# Designing a minibinder for a Eubacteriales exonuclease domain-containing protein

The target is an exonuclease domain-containing protein from Eubacteriales.

Target sequence: MASPNYNKLLFYDTETVGIKPPYIISLGYILCENNKIVKRDIIKCNPKYHISEGASKVNGFTDEMVKDWPTFEEEWPKIAPYFENAILVRHNLPYDIGSIKAEFKRYNLPDLHGYYVDTLPIARKYIPKPEVPNHKLGTLCEYFGIDLVNAHTADADIYATMKLFNKLVRITNGQMDVKEF

Starting binder: QNKNLSPEERAEEEEYTRNRVDYVRDFAERLIRAFGDKARSRRGLEEILRQFEDLEDPASQAIAAALREIIAAL

Here is the predicted structure of the unmutated complex.
């Protein structure tokens, strides 16, 4: 399979009502075109579903906070063009693709197809234990000396993943195991 | 495991399962840290466990097993 080029990358993260179902409360993203950040934003949605106590404690969202927010169906068209022809990137991505697909199924949206890179298995392969004690994002940022001074609180993990991706591209000589979804 | 899977499909299924379990472990760790209280943490984790423990697919069973380990370690 010919590798897609890395000219359009979308780094993203979601906060959800829980693990099952994984309906989206927020979707944060950093869009990079030709190695420059061109868009950096967070959409927030009323999930129209109860936010579990565990999820609420972890992510800080409550049913009352979100009750008057627009739905994912209303917000998605505003950001859909940024996902088009992009390689989606996350550290441990299969869950977050599941969240997006769950919303697509719930709202009967056209199925999303494209490409993705998951930085977690790449990091496991190229930086094996005991070189690092684990492959959590924070540990890998520490290993690579990644400076997060320009991270915002709300999207710090997305910014960290972007920096990690750039380090991994160099180590792998561009072999980032791009997959289709 | 689905016996109709090719070797490549089986490897993908196993990687998917591992990644799902890793996600749930990370969420559990954040939950425990956020509550700071064993009793509340146990209740939160048990709520999640109930969503998986009666599902028969391999990923759900692996998630349930991981949650049981974490709960036992509280």
């Amino acid at each position: 399979m010919a590798s897609p080029n890395y000219n359009k990358l979308l780094f993203y993260d979601t906060e959800t009502v829980g693990i099952k179902p994984p309906y989206i409360i927020s979707l944060g993203y950093i869009l990079c075109e030709n190695n420059k950040i061109v868009k950096r934003d967070i959409i927030k949605c009323n999930p129209k579903y109860h936010i579990s106590e565990g999820a609420s404690k972890v992510n800080g969202f409550t049913d009352e906070m979100v009750k008057d927010w627009p739905t994912f169906e209303e917000e998605w068209p505003k950001i859909a063009p940024y996902f088009e022809n992009a390689i989606l990137v996350r550290h441990n991505l299969p869950y977050d693709i599941g969240s997006i697909k769950a919303e697509f199924k719930r709202y009967n949206l056209p199925d999303l197809h494209g490409y993705y890179v998951d930085t977690l298995p790449i990091a496991r392969k190229y930086i094996p234990k005991p070189e690092v004690p684990n492959h959590k994002l924070g540990t890998l940022c520490e290993y690579f000396g990644i400076d997060l001074v320009n991270a915002h609180t709300a999207d710090a993990d997305i910014y960290a993943t972007m920096k990690l991706f750039n380090k991994l591209v160099r180590i792998t000589n561009g072999q980032m195991d791009v997959k289709e979804f | 495991q689905n016996k109709n899977l090719s070797p490549e499909e089986r490897a993908e299924e196993e990687e998917y399962t591992r990644n799902r379990v890793d996600y749930v472990r990370d969420f559990a760790e954040r939950l425990i840290r956020a509550f700071g209280d064993k009793a509340r943490s146990r209740r939160g984790l048990e709520e999640i466990l109930r969503q998986f423990e009666d599902l028969e697919d391999p990923a759900s069973q692996a998630i349930a097993a991981a949650l049981r380990e974490i709960i036992a370690a509280l």

All structures and changes in binding described here are computational predictions, not laboratory measurements.

## Helix 1 opposite target Y95, R124 and K136

The first candidate, E29N, is predicted to make the binder bind worse. Binder E29 forms a salt bridge with target K136, whereas the shorter, neutral asparagine finds no lasting partner. Binder V24 also loses touch with target I19, so the charge pair may be only part of the cost.

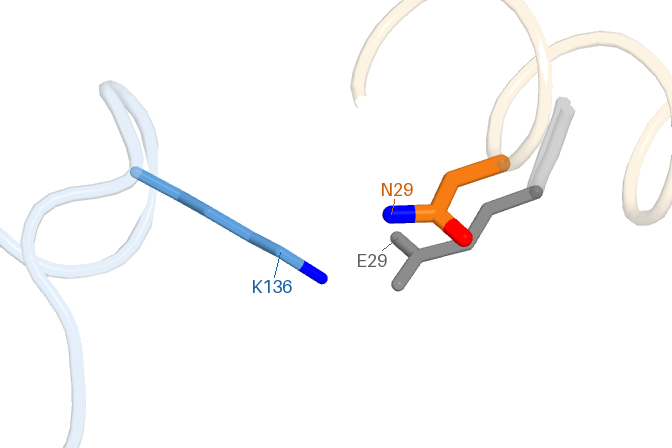
E29N beside target K136, with the old side chain in gray, the new one in orange and target residues in blue. These views use one predicted model apiece and draw its polar contacts as dashes; the text counts only contacts that most of the models share.

E15D+Y23H+R30P probably leaves the binder binding far less tightly than the parent sequence, the best design so far. In the parent, E15 grazes target P121, Y23 lies against target Y95 and R30 against target V58. The candidate cannot be placed reliably. Proline may disrupt helix 1, but the replacements cannot be judged separately.

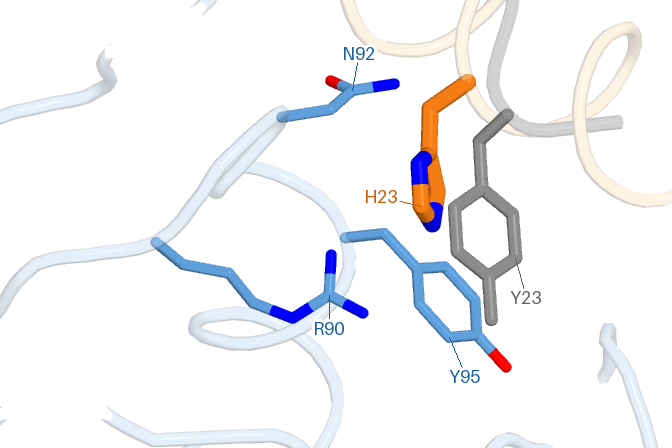
Y23H near target R90, N92 and Y95, with the variant overlaid on the earlier pose.

Y23N alone is likely to be very detrimental to binding. The tyrosine's contact with target Y95 disappears, and asparagine only brushes target N92 and P94. This spot seems to need the broad surface of a large aromatic ring.

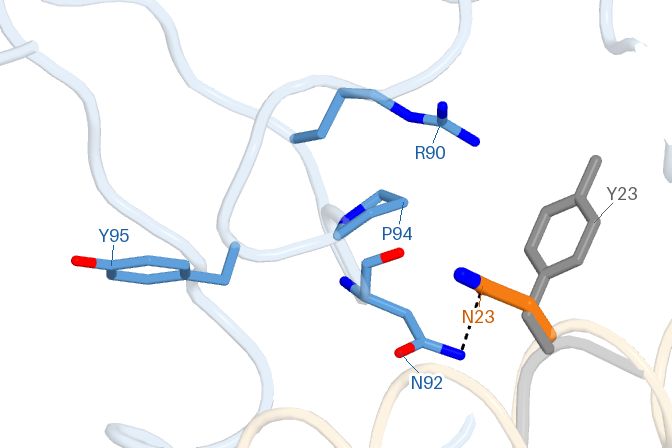
Y23N among target R90, N92, P94 and Y95.

In the prediction, the N19S variant seems to bind more strongly, and it becomes the parent sequence. Binder N19 rests on target P94 and hydrogen-bonds to target R124 and, through backbone, to target N92. Serine keeps only the P94 contact, and binder V24 leaves target I19. These losses do not explain the gain, though a smaller side chain may let the helix settle better.

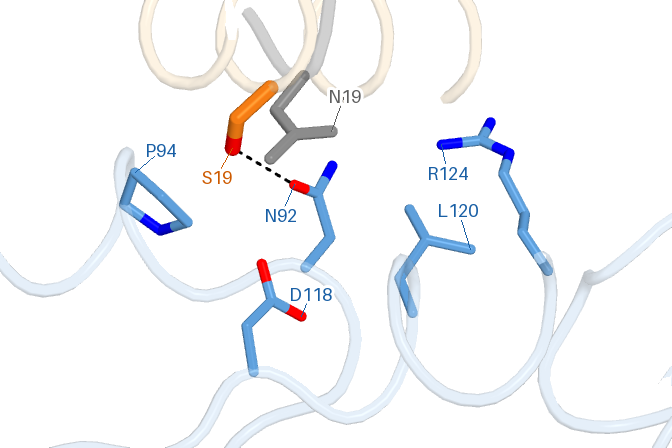
N19S with target N92, P94, D118, L120 and R124.

## Helix 1 opposite target E53 to V58

The predicted effect of R30H on binding is strongly detrimental. Binder R30 lies against target V58, while the histidine candidate has no trustworthy docked position. Arginine's long aliphatic stem may cover the valine in a way a short, rigid side chain cannot.

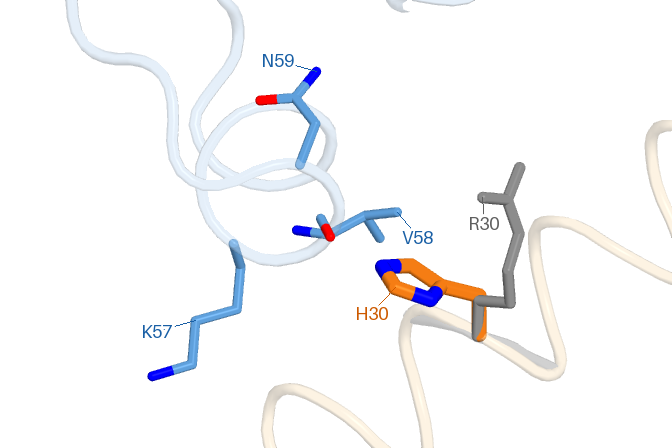
R30H near target K57, V58 and N59, with the variant superimposed on the earlier pose.

Modelling L31M suggests essentially unchanged binding, and the parent keeps its leucine. Binder L31 skims target G54 and V58, and methionine sits more closely against G54. One flexible hydrophobic side chain apparently serves about as well as the other.

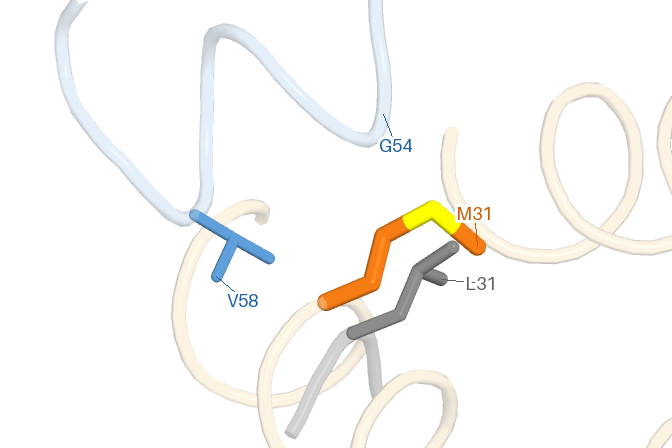
L31M facing target G54 and V58.

E29A+L31F is predicted to make binding much worse. Alanine cannot form the salt bridge to target K136, and phenylalanine brings a rigid ring to where leucine lightly meets target G54 and V58. With no dependable model of the complex, either could be responsible.

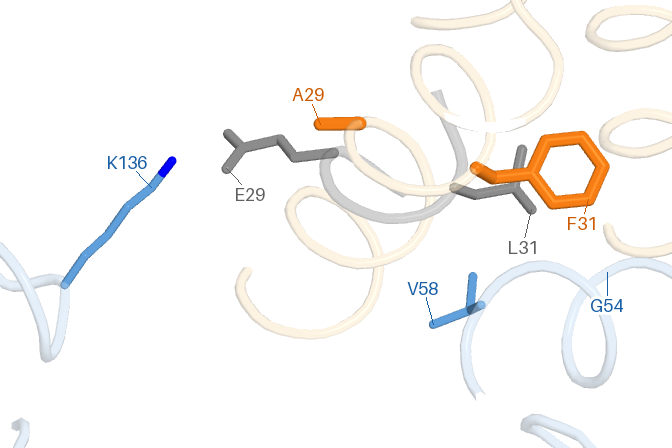
L31F and E29A with target G54, V58 and K136.

F35L probably leaves the binder holding the target less tightly. Binder F35 spans target E53, G54 and K57, but leucine reaches only K57, and binder R40 loses its salt bridge to E53. New contacts from binder F27 to target G54 and binder L31 to target V58 apparently cannot replace the flat ring's coverage of this helix.

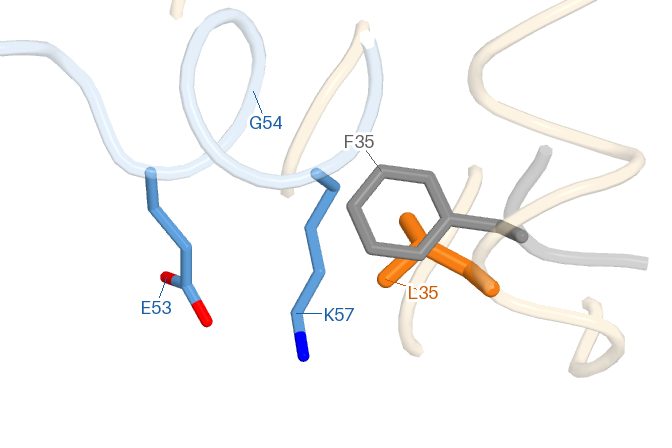
F35L against target E53, G54 and K57.

## Helix 2 and the length of helix 1

Y16R+A34G+G44N is likely to benefit binding, and all three replacements pass into the parent sequence. Binder position 16 gives up its contact with target P94, and position 34 now scarcely reaches target K57. Binder Y23 shifts from target Y95 to P94, which binder S19 releases. Where G44 had no stable partner, N44 nestles against target E53 and G54, hydrogen-bonding to E53 and the G54 backbone. That amide is a plausible source of the gain, although it is never tested alone.

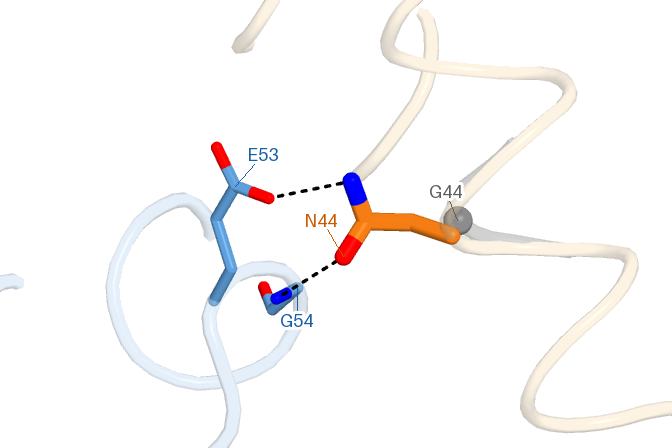
G44N beside target E53 and G54.

The modelled E15A+F35I variant seems to bind less strongly than this new parent. Alanine loses binder E15's contact with target P121 and its salt bridge to target R124. Isoleucine, like leucine before it, keeps target K57 but not E53 or G54, and binder I48 parts from target I19. The result fits a preference for a ring at position 35, though E15A may contribute.

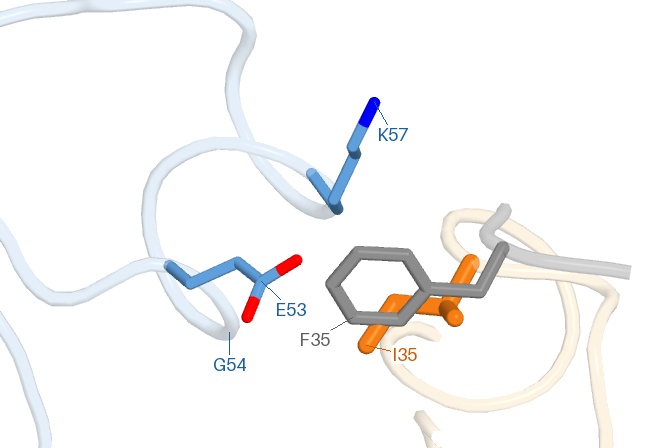
F35I next to target E53, G54 and K57.

The computed effect of R18W+D26W on binding is very unfavorable. Binder R18 leans against target R124 despite their like charges, and binder D26 lies just within reach of target K136. Neither tryptophan engages the target consistently. Binder Y23 returns from target P94 to Y95, while binder E15 pairs with target K179 and binder F27 meets target G54. The bulky rings may be displacing the helix.

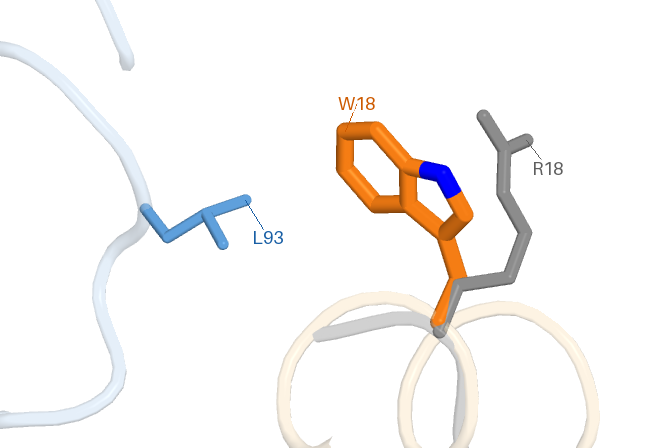
R18W near target L93, with the old binder overlaid on the new pose.

Modelling I48F suggests poorer binding. Both isoleucine and phenylalanine on binder helix 2 touch target I19, so the contacts do not explain the drop. The ring may simply fit this space less well.

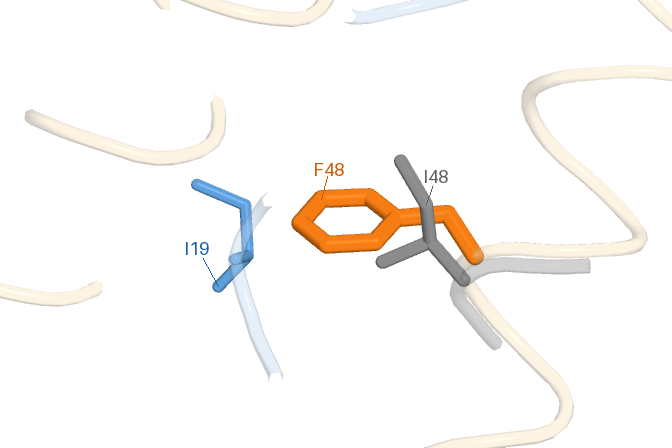
I48F against target I19.

F27Y+E29R+F35A is predicted to make the binder bind far worse, and no convincing complex emerges. It adds a hydroxyl to F27, which sits among target I19, A55 and V58, reverses the charge facing target K136, and removes the ring covering target E53, G54 and K57. Any of these could do harm.

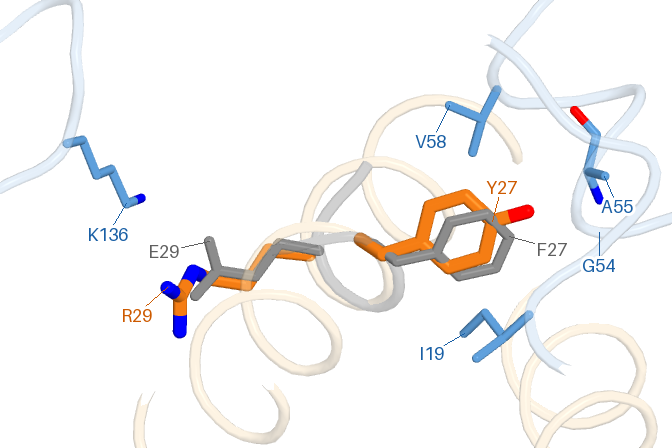
F27Y and E29R with target I19, G54, A55, V58 and K136.

## The target loop around D96 and the flanking contacts

R20N+A59V probably leaves the binder binding more tightly, and this candidate becomes the parent sequence. Binder R20 touches target P94 and forms a salt bridge with target D96. Asparagine stays against both, reaches target I97, and hydrogen-bonds to D96 and to the backbone of D96 and I97. On helix 3, V59 meets target D96, where alanine had no regular contact.

Binder R16 now supplies the salt bridge to D96, while binder I63 gains contact with target I97 and binder L55 with target K20. The short amide may draw the loop closer, but the credit belongs to the pair.

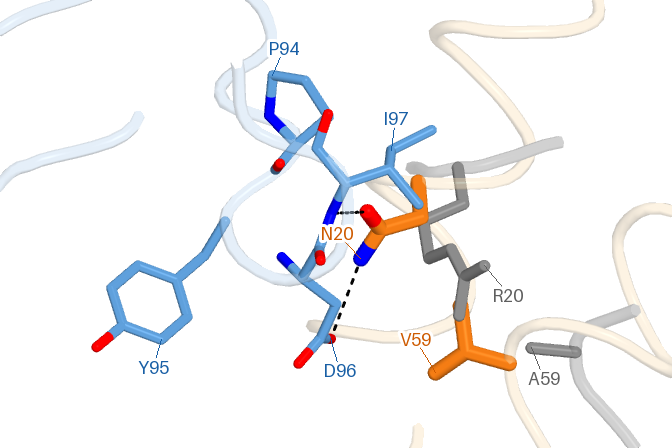
R20N and A59V along target P94, Y95, D96 and I97.

E29K+R40H+L55G is likely to be about neutral for binding and is not carried forward. Lysine turns the salt bridge with target K136 into a meeting of like charges, histidine only grazes target E53 where arginine paired with it, and glycine lets go of target K20. A new backbone hydrogen bond between binder Q51 and target K20 hardly explains this tolerance. The E29 salt bridge is evidently dispensable in this modelled combination.

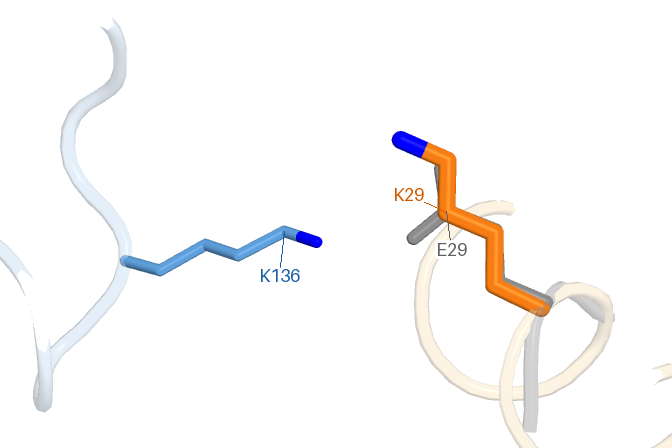
E29K facing target K136.

The R18K+D22V+Y23K variant seems, in the model, to bind much less strongly. Binder K18 scarcely reaches target R124. Valine trades binder D22's contact with target L120 and salt bridge to R124 for contact with target N92. Binder K23 keeps target P94 but loses target I19 and brings positive charge near target R90.

Binder N20 also loses its hydrogen bonds to target D96, and binder Q51 its bond to the target K20 backbone, while binder G34 gains a backbone bond to target K57. The outcome echoes Y23N, though the causes are mixed.

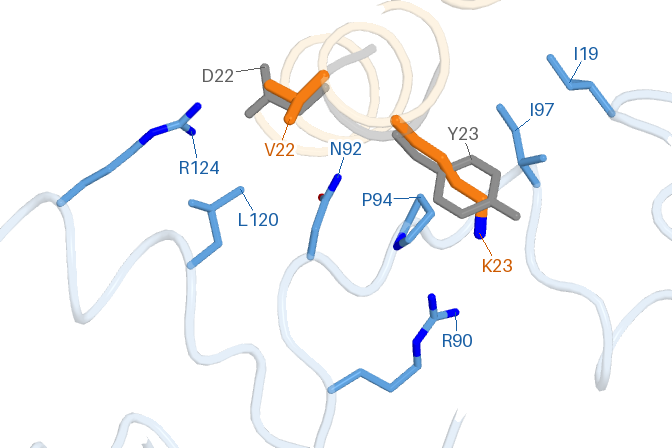
Y23K and D22V among target I19, R90, N92, P94, I97, L120 and R124.

The predicted effect of E15V+F27V on binding is severely detrimental, with no reliable docking. In the parent, E15 touches target P121 and F27 bridges target I19, A55 and V58. Valine is probably too small for that hydrophobic patch, although F27V is not tested by itself.

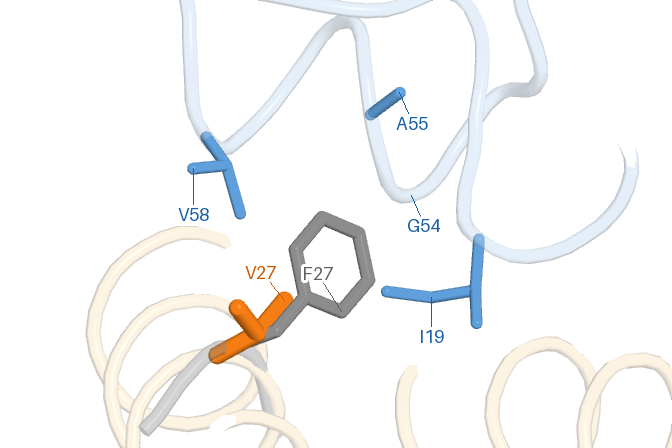
F27V near target I19, G54, A55 and V58, with the variant laid over the earlier pose.

## The whole interface

The best design overall carries Y16R+N19S+R20N+A34G+G44N+A59V. It is predicted to bind far better than the starting design, with a confidently modelled interface.

Final binder: QNKNLSPEERAEEEERTRSNVDYVRDFAERLIRGFGDKARSRRNLEEILRQFEDLEDPVSQAIAAALREIIAAL

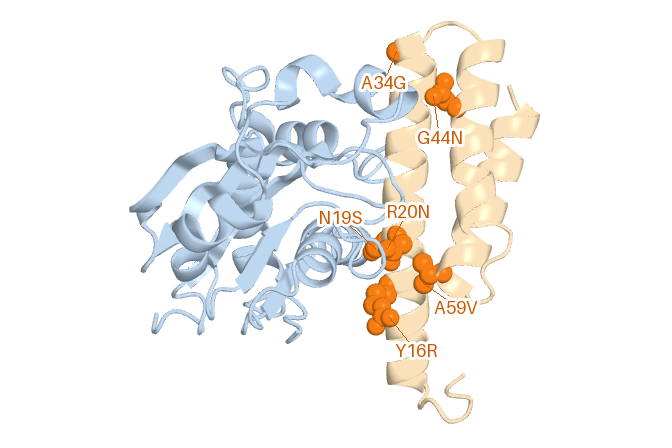
The final complex, with the target in pale blue, the binder in pale orange and side chains that differ from the start as orange spheres.

The predictions favor an aromatic face on binder helix 1: Y23 against target I19 and P94, F27 across target I19, A55 and V58, and F35 over target E53, G54 and K57. Beside these, they prefer the long R30 at target V58, leucine or methionine at position 31, and isoleucine over phenylalanine at 48. Serine does better than asparagine at 19.

Short amides that reach target backbone feature in the favored combinations, with binder N44 at target E53 and G54 and binder N20 at target D96 and I97. Binder R16, V59 and I63 surround that same loop. Binder acids complement the target's positive charges, D22 at R124 and D26 and E29 at K136, though the evidence for keeping E29 is mixed.

The predictions argue against shrinking the aromatics or replacing R30 with histidine. Less certainly, since these appear only in combinations, they disfavor proline within helix 1 and tryptophans at binder positions 18 and 26.